Interviewer: The target is a type IV pilus biogenesis protein from Rhodobacterales, or possibly one domain of it: MATPEATPDNVAALATQQIPPQGHDPVLIGTFGPDTDARALLRLPSGRIERVASGDRLAGMQITAIAPGLLHAIRRGQSVTLTIPGE

The starting design is a 92-residue minibinder: SGYYNNFHKVKDPKDRKKVDKLHEKMMNIGKKGLSKKEAEKELLPIMKEFAKIGKKIGVSVDDTIAMLKALLDDFFDEDFDELLEKLKKLIN

This is the structural model for those sequences.
Amino acid sequence: MATPEATPDNVAALATQQIPPQGHDPVLIGTFGPDTDARALLRLPSGRIERVASGDRLAGMQITAIAPGLLHAIRRGQSVTLTIPGE
Amino acid sequence: SGYYNNFHKVKDPKDRKKVDKLHEKMMNIGKKGLSKKEAEKELLPIMKEFAKIGKKIGVSVDDTIAMLKALLDDFFDEDFDELLEKLKKLIN
Repeated sequence: MATPEATPDNVAALATQQIPPQGHDPVLIGTFGPDTDARALLRLPSGRIERVASGDRLAGMQITAIAPGLLHAIRRGQSVTLTIPGE
Repeated sequence: SGYYNNFHKVKDPKDRKKVDKLHEKMMNIGKKGLSKKEAEKELLPIMKEFAKIGKKIGVSVDDTIAMLKALLDDFFDEDFDELLEKLKKLIN
């Protein structure tokens, strides 16, 4: 159970940095496009809606993959996975 | 090649197929090279059916309009903002 950082005051704090998307994250409201060039619609906390593709950077996230109903990104070195909210 | 949208969580298999078909119809209209007025005539009923399925699964009107705008921007060089506002009024 080694922590990679030399001075973790609290293991819970490290685990918090790898938690699932929070309410302040963009909301994934859609994925679309050809299989080879998928795109996503994100609703930002401001209410603004943005279209993104893999490779884009938005709201501090580097978008790494988009698949049906799913968006993967990296934010501040940590994995973020967005799914469309329960319908 | 496949084309998909955020309605992937539609659980009813008939509605799933319908959403996919509606999406394909919009894409095909974009390939026809129709005038804006001609395209609007063909698009409006398709957009209405799309919105009905969105409403059934709890997608807000604003999100539905945003999804349609993104698809239209993808398939057409012209904007259809006036048509989208008309649809927004029709579906509340």

Where do they meet?

Designer: The binder's N-terminal loop runs along the target's I29 to D35 and reaches toward I84. Its third helix covers the target's F32, L41 and I49, near the arginines R39, R43 and R51. Every structure and binding outcome here is a computed prediction, with nothing measured.

Interviewer: What happens with Y3A/N6H, both in that binder loop?

Designer: The pair is disfavored by the calculation. Y3 starts against the target's G33 and P34, while N6 contacts I29 and hydrogen-bonds to the I29 and T31 backbones. The variant has no reliable placement, so I can't describe new contacts or blame either mutation alone.

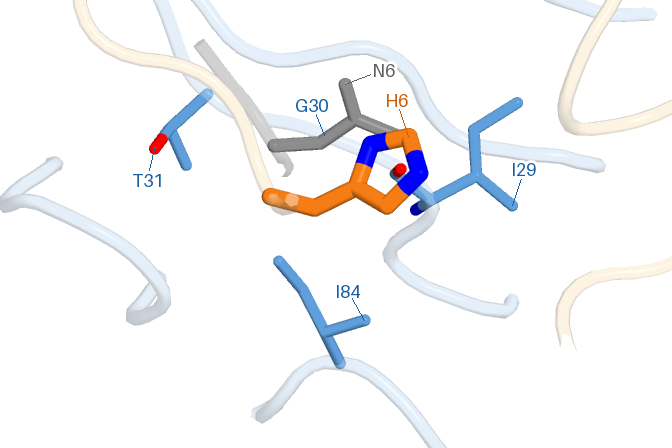
N6H near the target's I29, T31 and I84, with the old side chain gray, the new one orange and target residues blue. Here and below, any dashes link polar atoms that lie close in one sampled model; the text follows the consensus of the predictions, so the two can differ.

Interviewer: And D74Q, in helix 3?

Designer: It is expected to reduce affinity. D74 forms salt bridges with the target's R39 and R51, which neutral glutamine cannot do. That loss may be why the model finds no dependable pose.

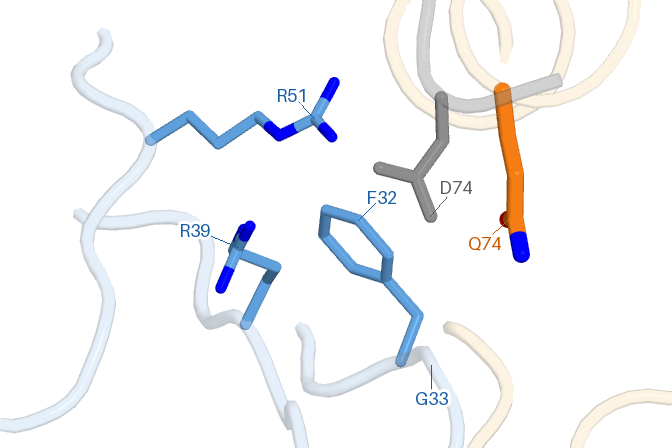
D74Q with the target's F32, R39 and R51.

Interviewer: How does D63G fare in the same helix?

Designer: It scores below the starting design. D63 touches the target's I29 and pairs with R43. Glycine offers neither bulk nor charge and tends to loosen helices, though the new pose is too uncertain to show which matters.

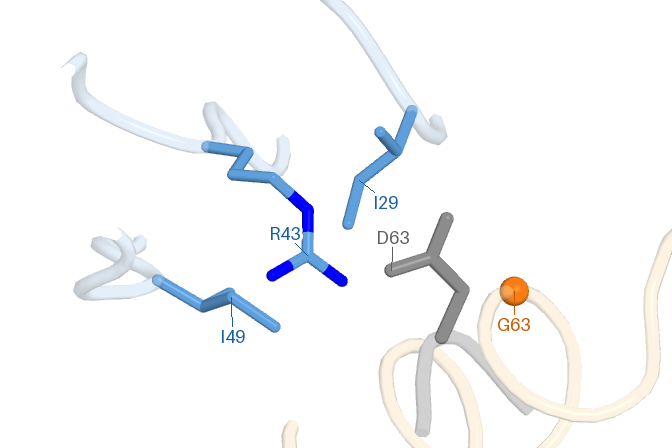
D63G beside the target's I29, R43 and I49.

Interviewer: What about Y3L/A70V?

Designer: Predicted binding is reduced, and the placement is doubtful. Leucine replaces the ring lying on the target's P34. A70 sits against F32 and L41, where branched valine might be crowded, but either mutation could be responsible.

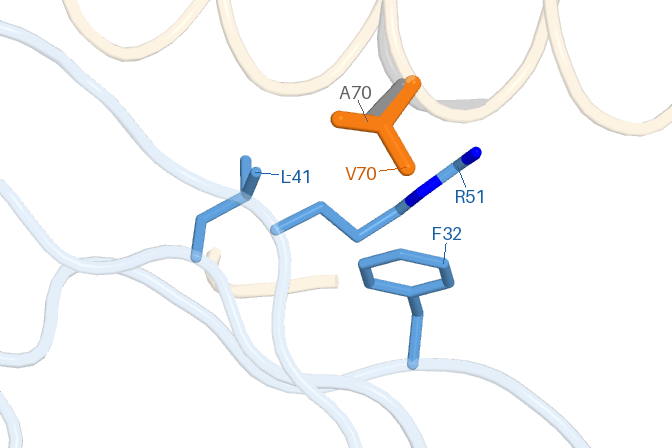
A70V with the target's F32, L41 and R51.

Interviewer: What does D74G do?

Designer: This variant is less likely to bind, by the model, and has no trustworthy pose. Like glutamine, glycine removes the charge facing the target's R39 and R51, suggesting a shared cause.

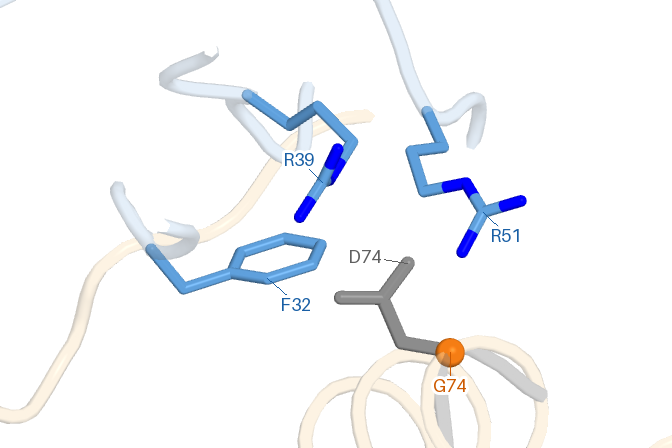
D74G, overlaid on the earlier pose, near the target's R39 and R51.

Interviewer: Back in the loop, how about N6F/K9R?

Designer: The calculation disfavors it. Phenylalanine lacks the amide with which N6 can bond to the target's I29 backbone. Arginine keeps the charge of K9, which bonds to the I84 backbone and touches E87. With the pose unresolved, I can't separate their effects.

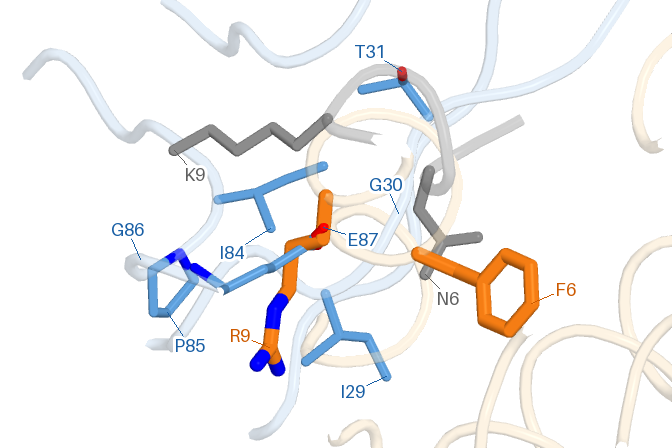
N6F/K9R, overlaid on the earlier pose, with the target's I29, T31, I84 and E87.

Interviewer: And N6H/A70Q?

Designer: It scores below the start, with no clear docking position. Histidine reshapes the side chain at the target's I29, and glutamine brings a long polar group to hydrophobic F32 and L41. Either could fit poorly.

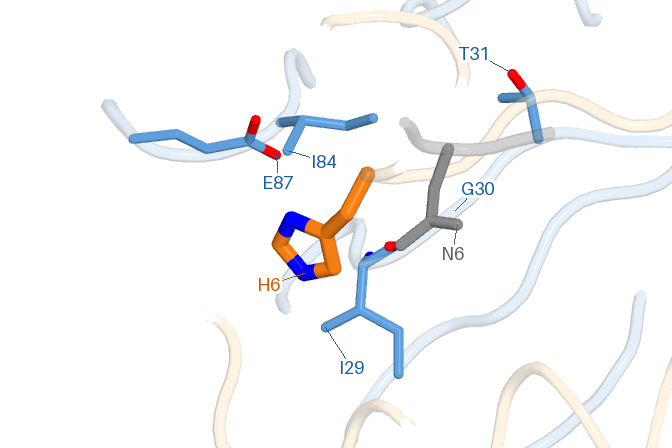
N6H, overlaid on the earlier pose, near the target's I29, T31 and I84.

Interviewer: What comes of K9R/D63E?

Designer: It is expected to enhance affinity greatly, and becomes the current lead. R9 loses lysine's hydrogen bond but rests against the target's I84 and E87. E63 keeps the I29 contact and R43 salt bridge, and now also nestles against R43 and I49. The pose shifts, adding salt bridges from the binder's D62 to R43 and D73 to R51. Glutamate's extra reach plausibly helps, but neither mutation is tested alone.

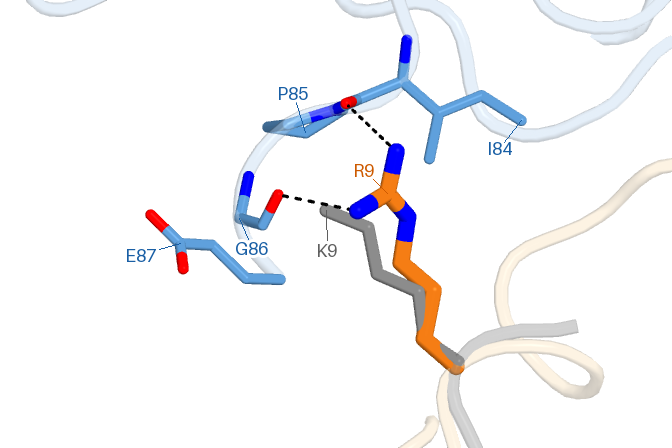
K9R, with the old binder overlaid on the new pose, beside the target's I84 and E87.

Interviewer: On that design, what does G2D/Y3K do?

Designer: Predicted binding is sharply reduced. In the current lead, G2 makes a backbone hydrogen bond with the target's G33, and Y3 lies against F32. D2 only grazes D35, a like charge, and K3 just brushes G33 to D35. New contacts, the binder's Y4 with P34 and K11 with E87, apparently don't compensate.

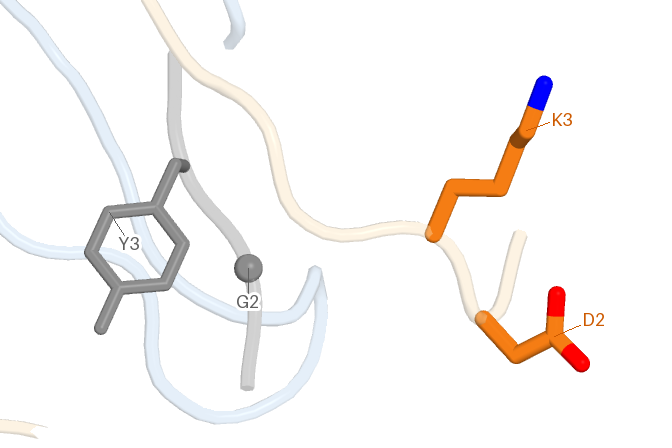
G2D/Y3K, with the old binder overlaid on the new pose and no target residue close enough to draw.

Interviewer: What about H23V, in helix 1?

Designer: It is strongly favored by the calculation and joins K9R/D63E in the current lead. Neither histidine nor valine steadily touches the target. Elsewhere, the binder's G2 gains backbone hydrogen bonds to D35 and Y4 meets T31, while Y3 and M67 leave F32. Valine may act through the binder's own fold, but the contacts don't establish that.

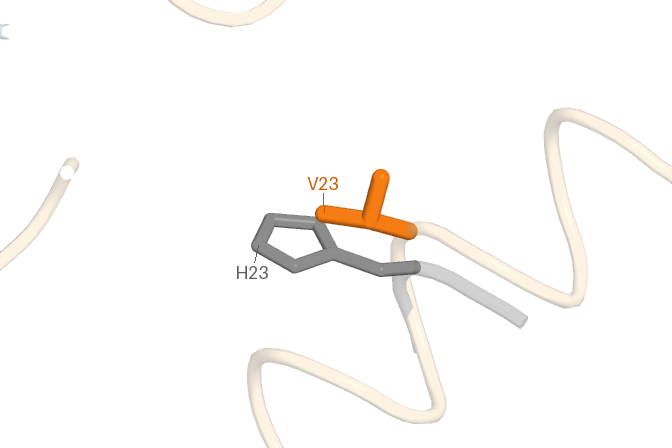
H23V, with no target residue close enough to draw.

Interviewer: How does the loop mutation F7Y fare?

Designer: It scores far below the current lead. F7 settles against the target's G30, F32 and L41. Tyrosine adds only a hydroxyl, yet no credible pose emerges, so I infer that this hydrophobic patch has little room for a polar group.

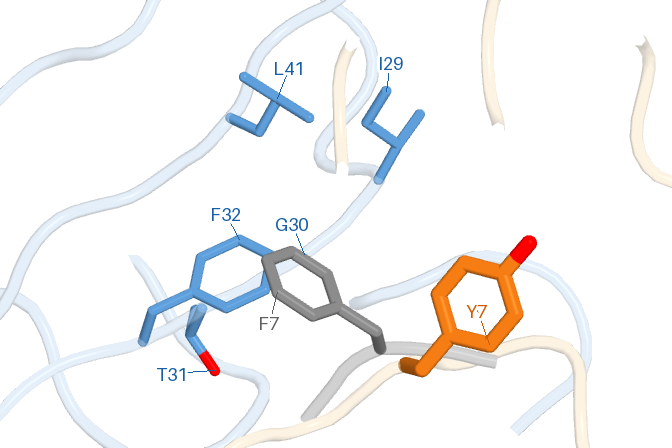
F7Y with the target's G30, F32 and L41.

Interviewer: And Y3K by itself?

Designer: It is much less likely to bind, by the model. Y3 now lies on the target's G33 and P34, whereas lysine only skims them and D35. The binder's G2 loses its D35 bonds and Y4 leaves T31, although N6 and H8 gain contacts. A flat ring probably suits this glycine and proline surface better than a flexible, charged chain.

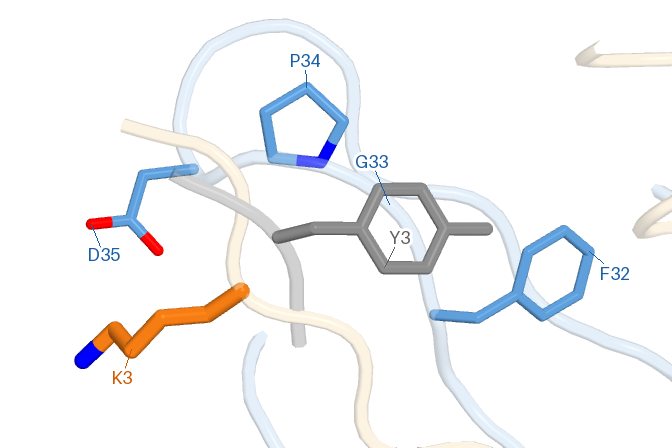
Y3K near the target's G33, P34 and D35.

Interviewer: What does the round with H8I/K89E show?

Designer: Predicted binding is reduced. The binder's H8 has no steady contact in the current lead, and I8 only grazes the target's E87. Position 89, in helix 4, makes no lasting contact with either side chain. G2 loses a bond to D35, but the cause is unclear.

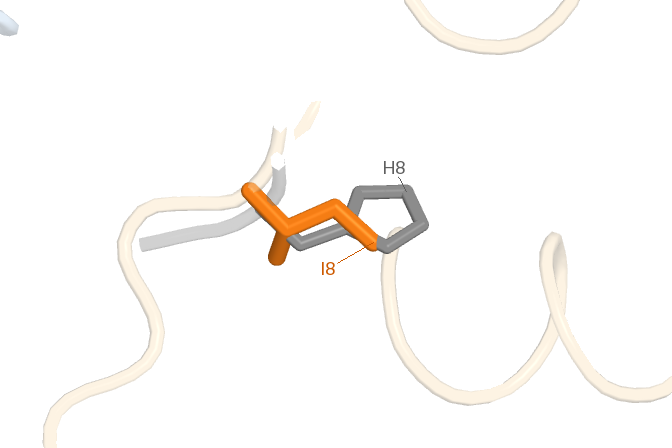
H8I, with no target residue close enough to draw.

Interviewer: What about S60K, in a loop before helix 3?

Designer: The calculation disfavors it. Both serine and lysine only brush the target's R43, though lysine brings a like charge that may repel it. The binder's F7 loses G30 and F32, which M67 takes up, and G2 drops a bond to D35.

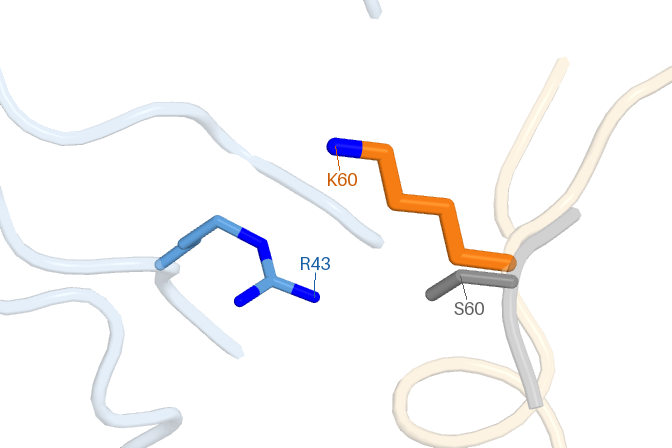
S60K beside the target's R43.

Interviewer: And nearby D62K?

Designer: A large reduction in affinity is expected. D62 pairs with the target's R43, while K62 holds no steady contact, as one might expect from reversing the charge. The pose shifts: the binder's H8 gains I84, but F7 leaves G30 and F32, and G2 loses a D35 bond.

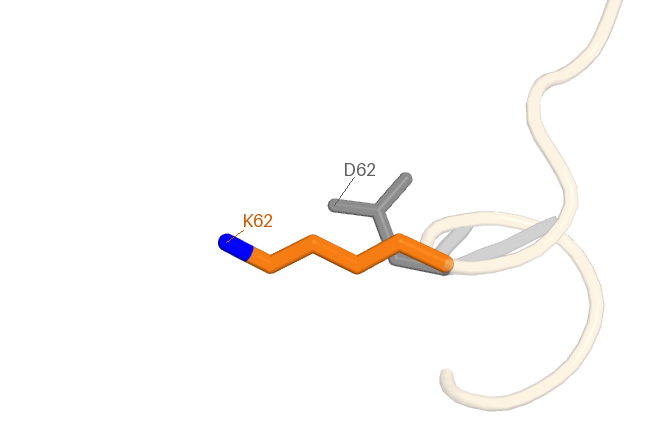
D62K, with the old binder overlaid on the new pose and no target residue close enough to draw.

Interviewer: How does H8I do alone?

Designer: It scores below the current lead. Isoleucine reaches the target's I29 and I84, where histidine has no steady partner. Those added hydrophobic contacts don't explain the outcome, and they show that touching more is no guarantee of a better prediction.

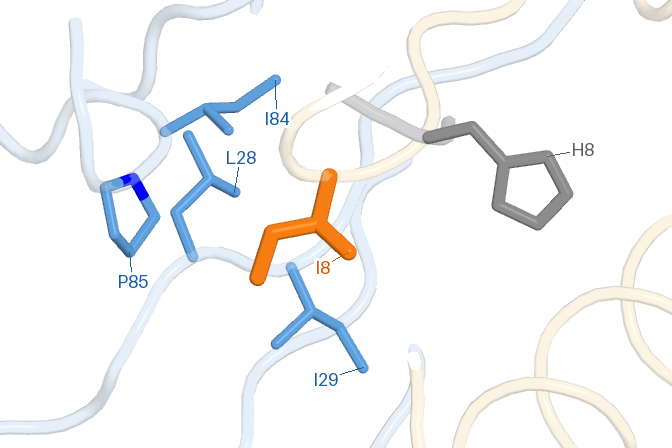
H8I with the target's L28, I29 and I84.

Interviewer: What happens with D20K, in helix 1?

Designer: It is strongly disfavored by the calculation. Neither side chain steadily contacts the target, yet the binder's F7 loses G30 and F32, and G2 loses a D35 bond. The charge reversal may unsettle how the binder holds its loop, though that is conjecture.

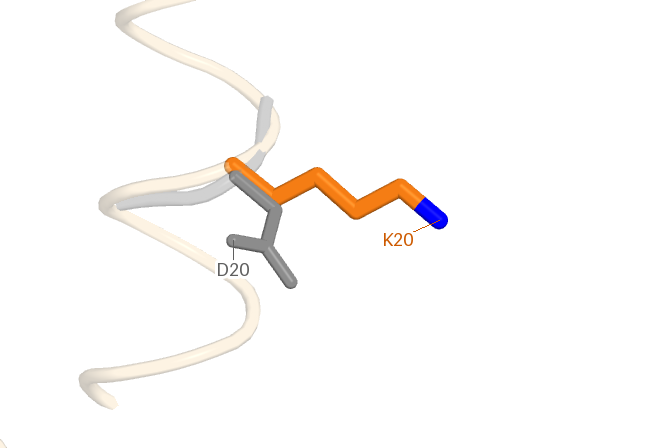
D20K, with no target residue close enough to draw.

Interviewer: And D74N?

Designer: Predicted binding is greatly reduced. D74 pairs with the target's R39 in the current lead, whereas asparagine hardly reaches R39 or R51. The binder's D62 also loses its salt bridge to R43. Asparagine nearly matches aspartate in shape, so together with glutamine and glycine it points to the missing charge.

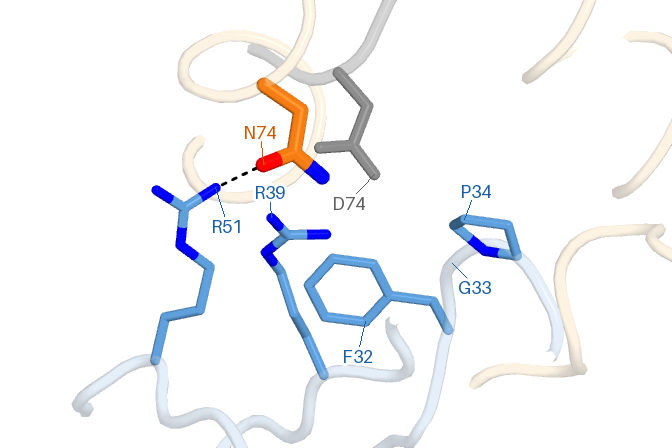
D74N with the target's F32, R39 and R51.

Interviewer: Which design comes out best overall?

Designer: The one carrying K9R/H23V/D63E, which scores far above the start and has a confidently predicted interface: SGYYNNFHRVKDPKDRKKVDKLVEKMMNIGKKGLSKKEAEKELLPIMKEFAKIGKKIGVSVDETIAMLKALLDDFFDEDFDELLEKLKKLIN

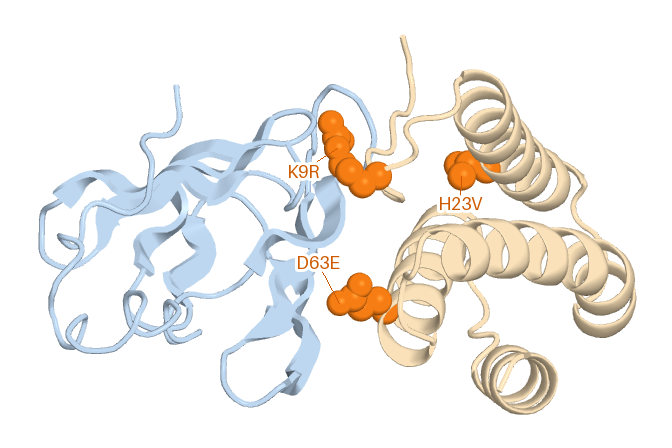
The whole final complex, with the target pale blue, the binder pale orange and the side chains that differ from the start as orange spheres.

Interviewer: So what does this target want from a binder?

Designer: The predictions favor acids facing its arginines: the binder's D62 and E63 at R43, and D74 at R39. They also favor an N-terminal loop that hydrogen-bonds through the backbones of G2, Y4 and N6 to the target's D35, G33 and T31, with aromatic Y3 and Y4 against P34 and R9 against I84. The hydrophobic patch of F32, L41 and I49 is covered by the binder's F7, M67 and small A66 and A70, though the evidence on A70 comes only from paired mutations. Away from the interface, valine is preferred to histidine at 23, and aspartate to lysine at 20.

By the same predictions, avoid removing the acid at binder positions 62, 63 or 74, placing lysine at 3 or 60, adding a hydroxyl to F7, or putting isoleucine at 8.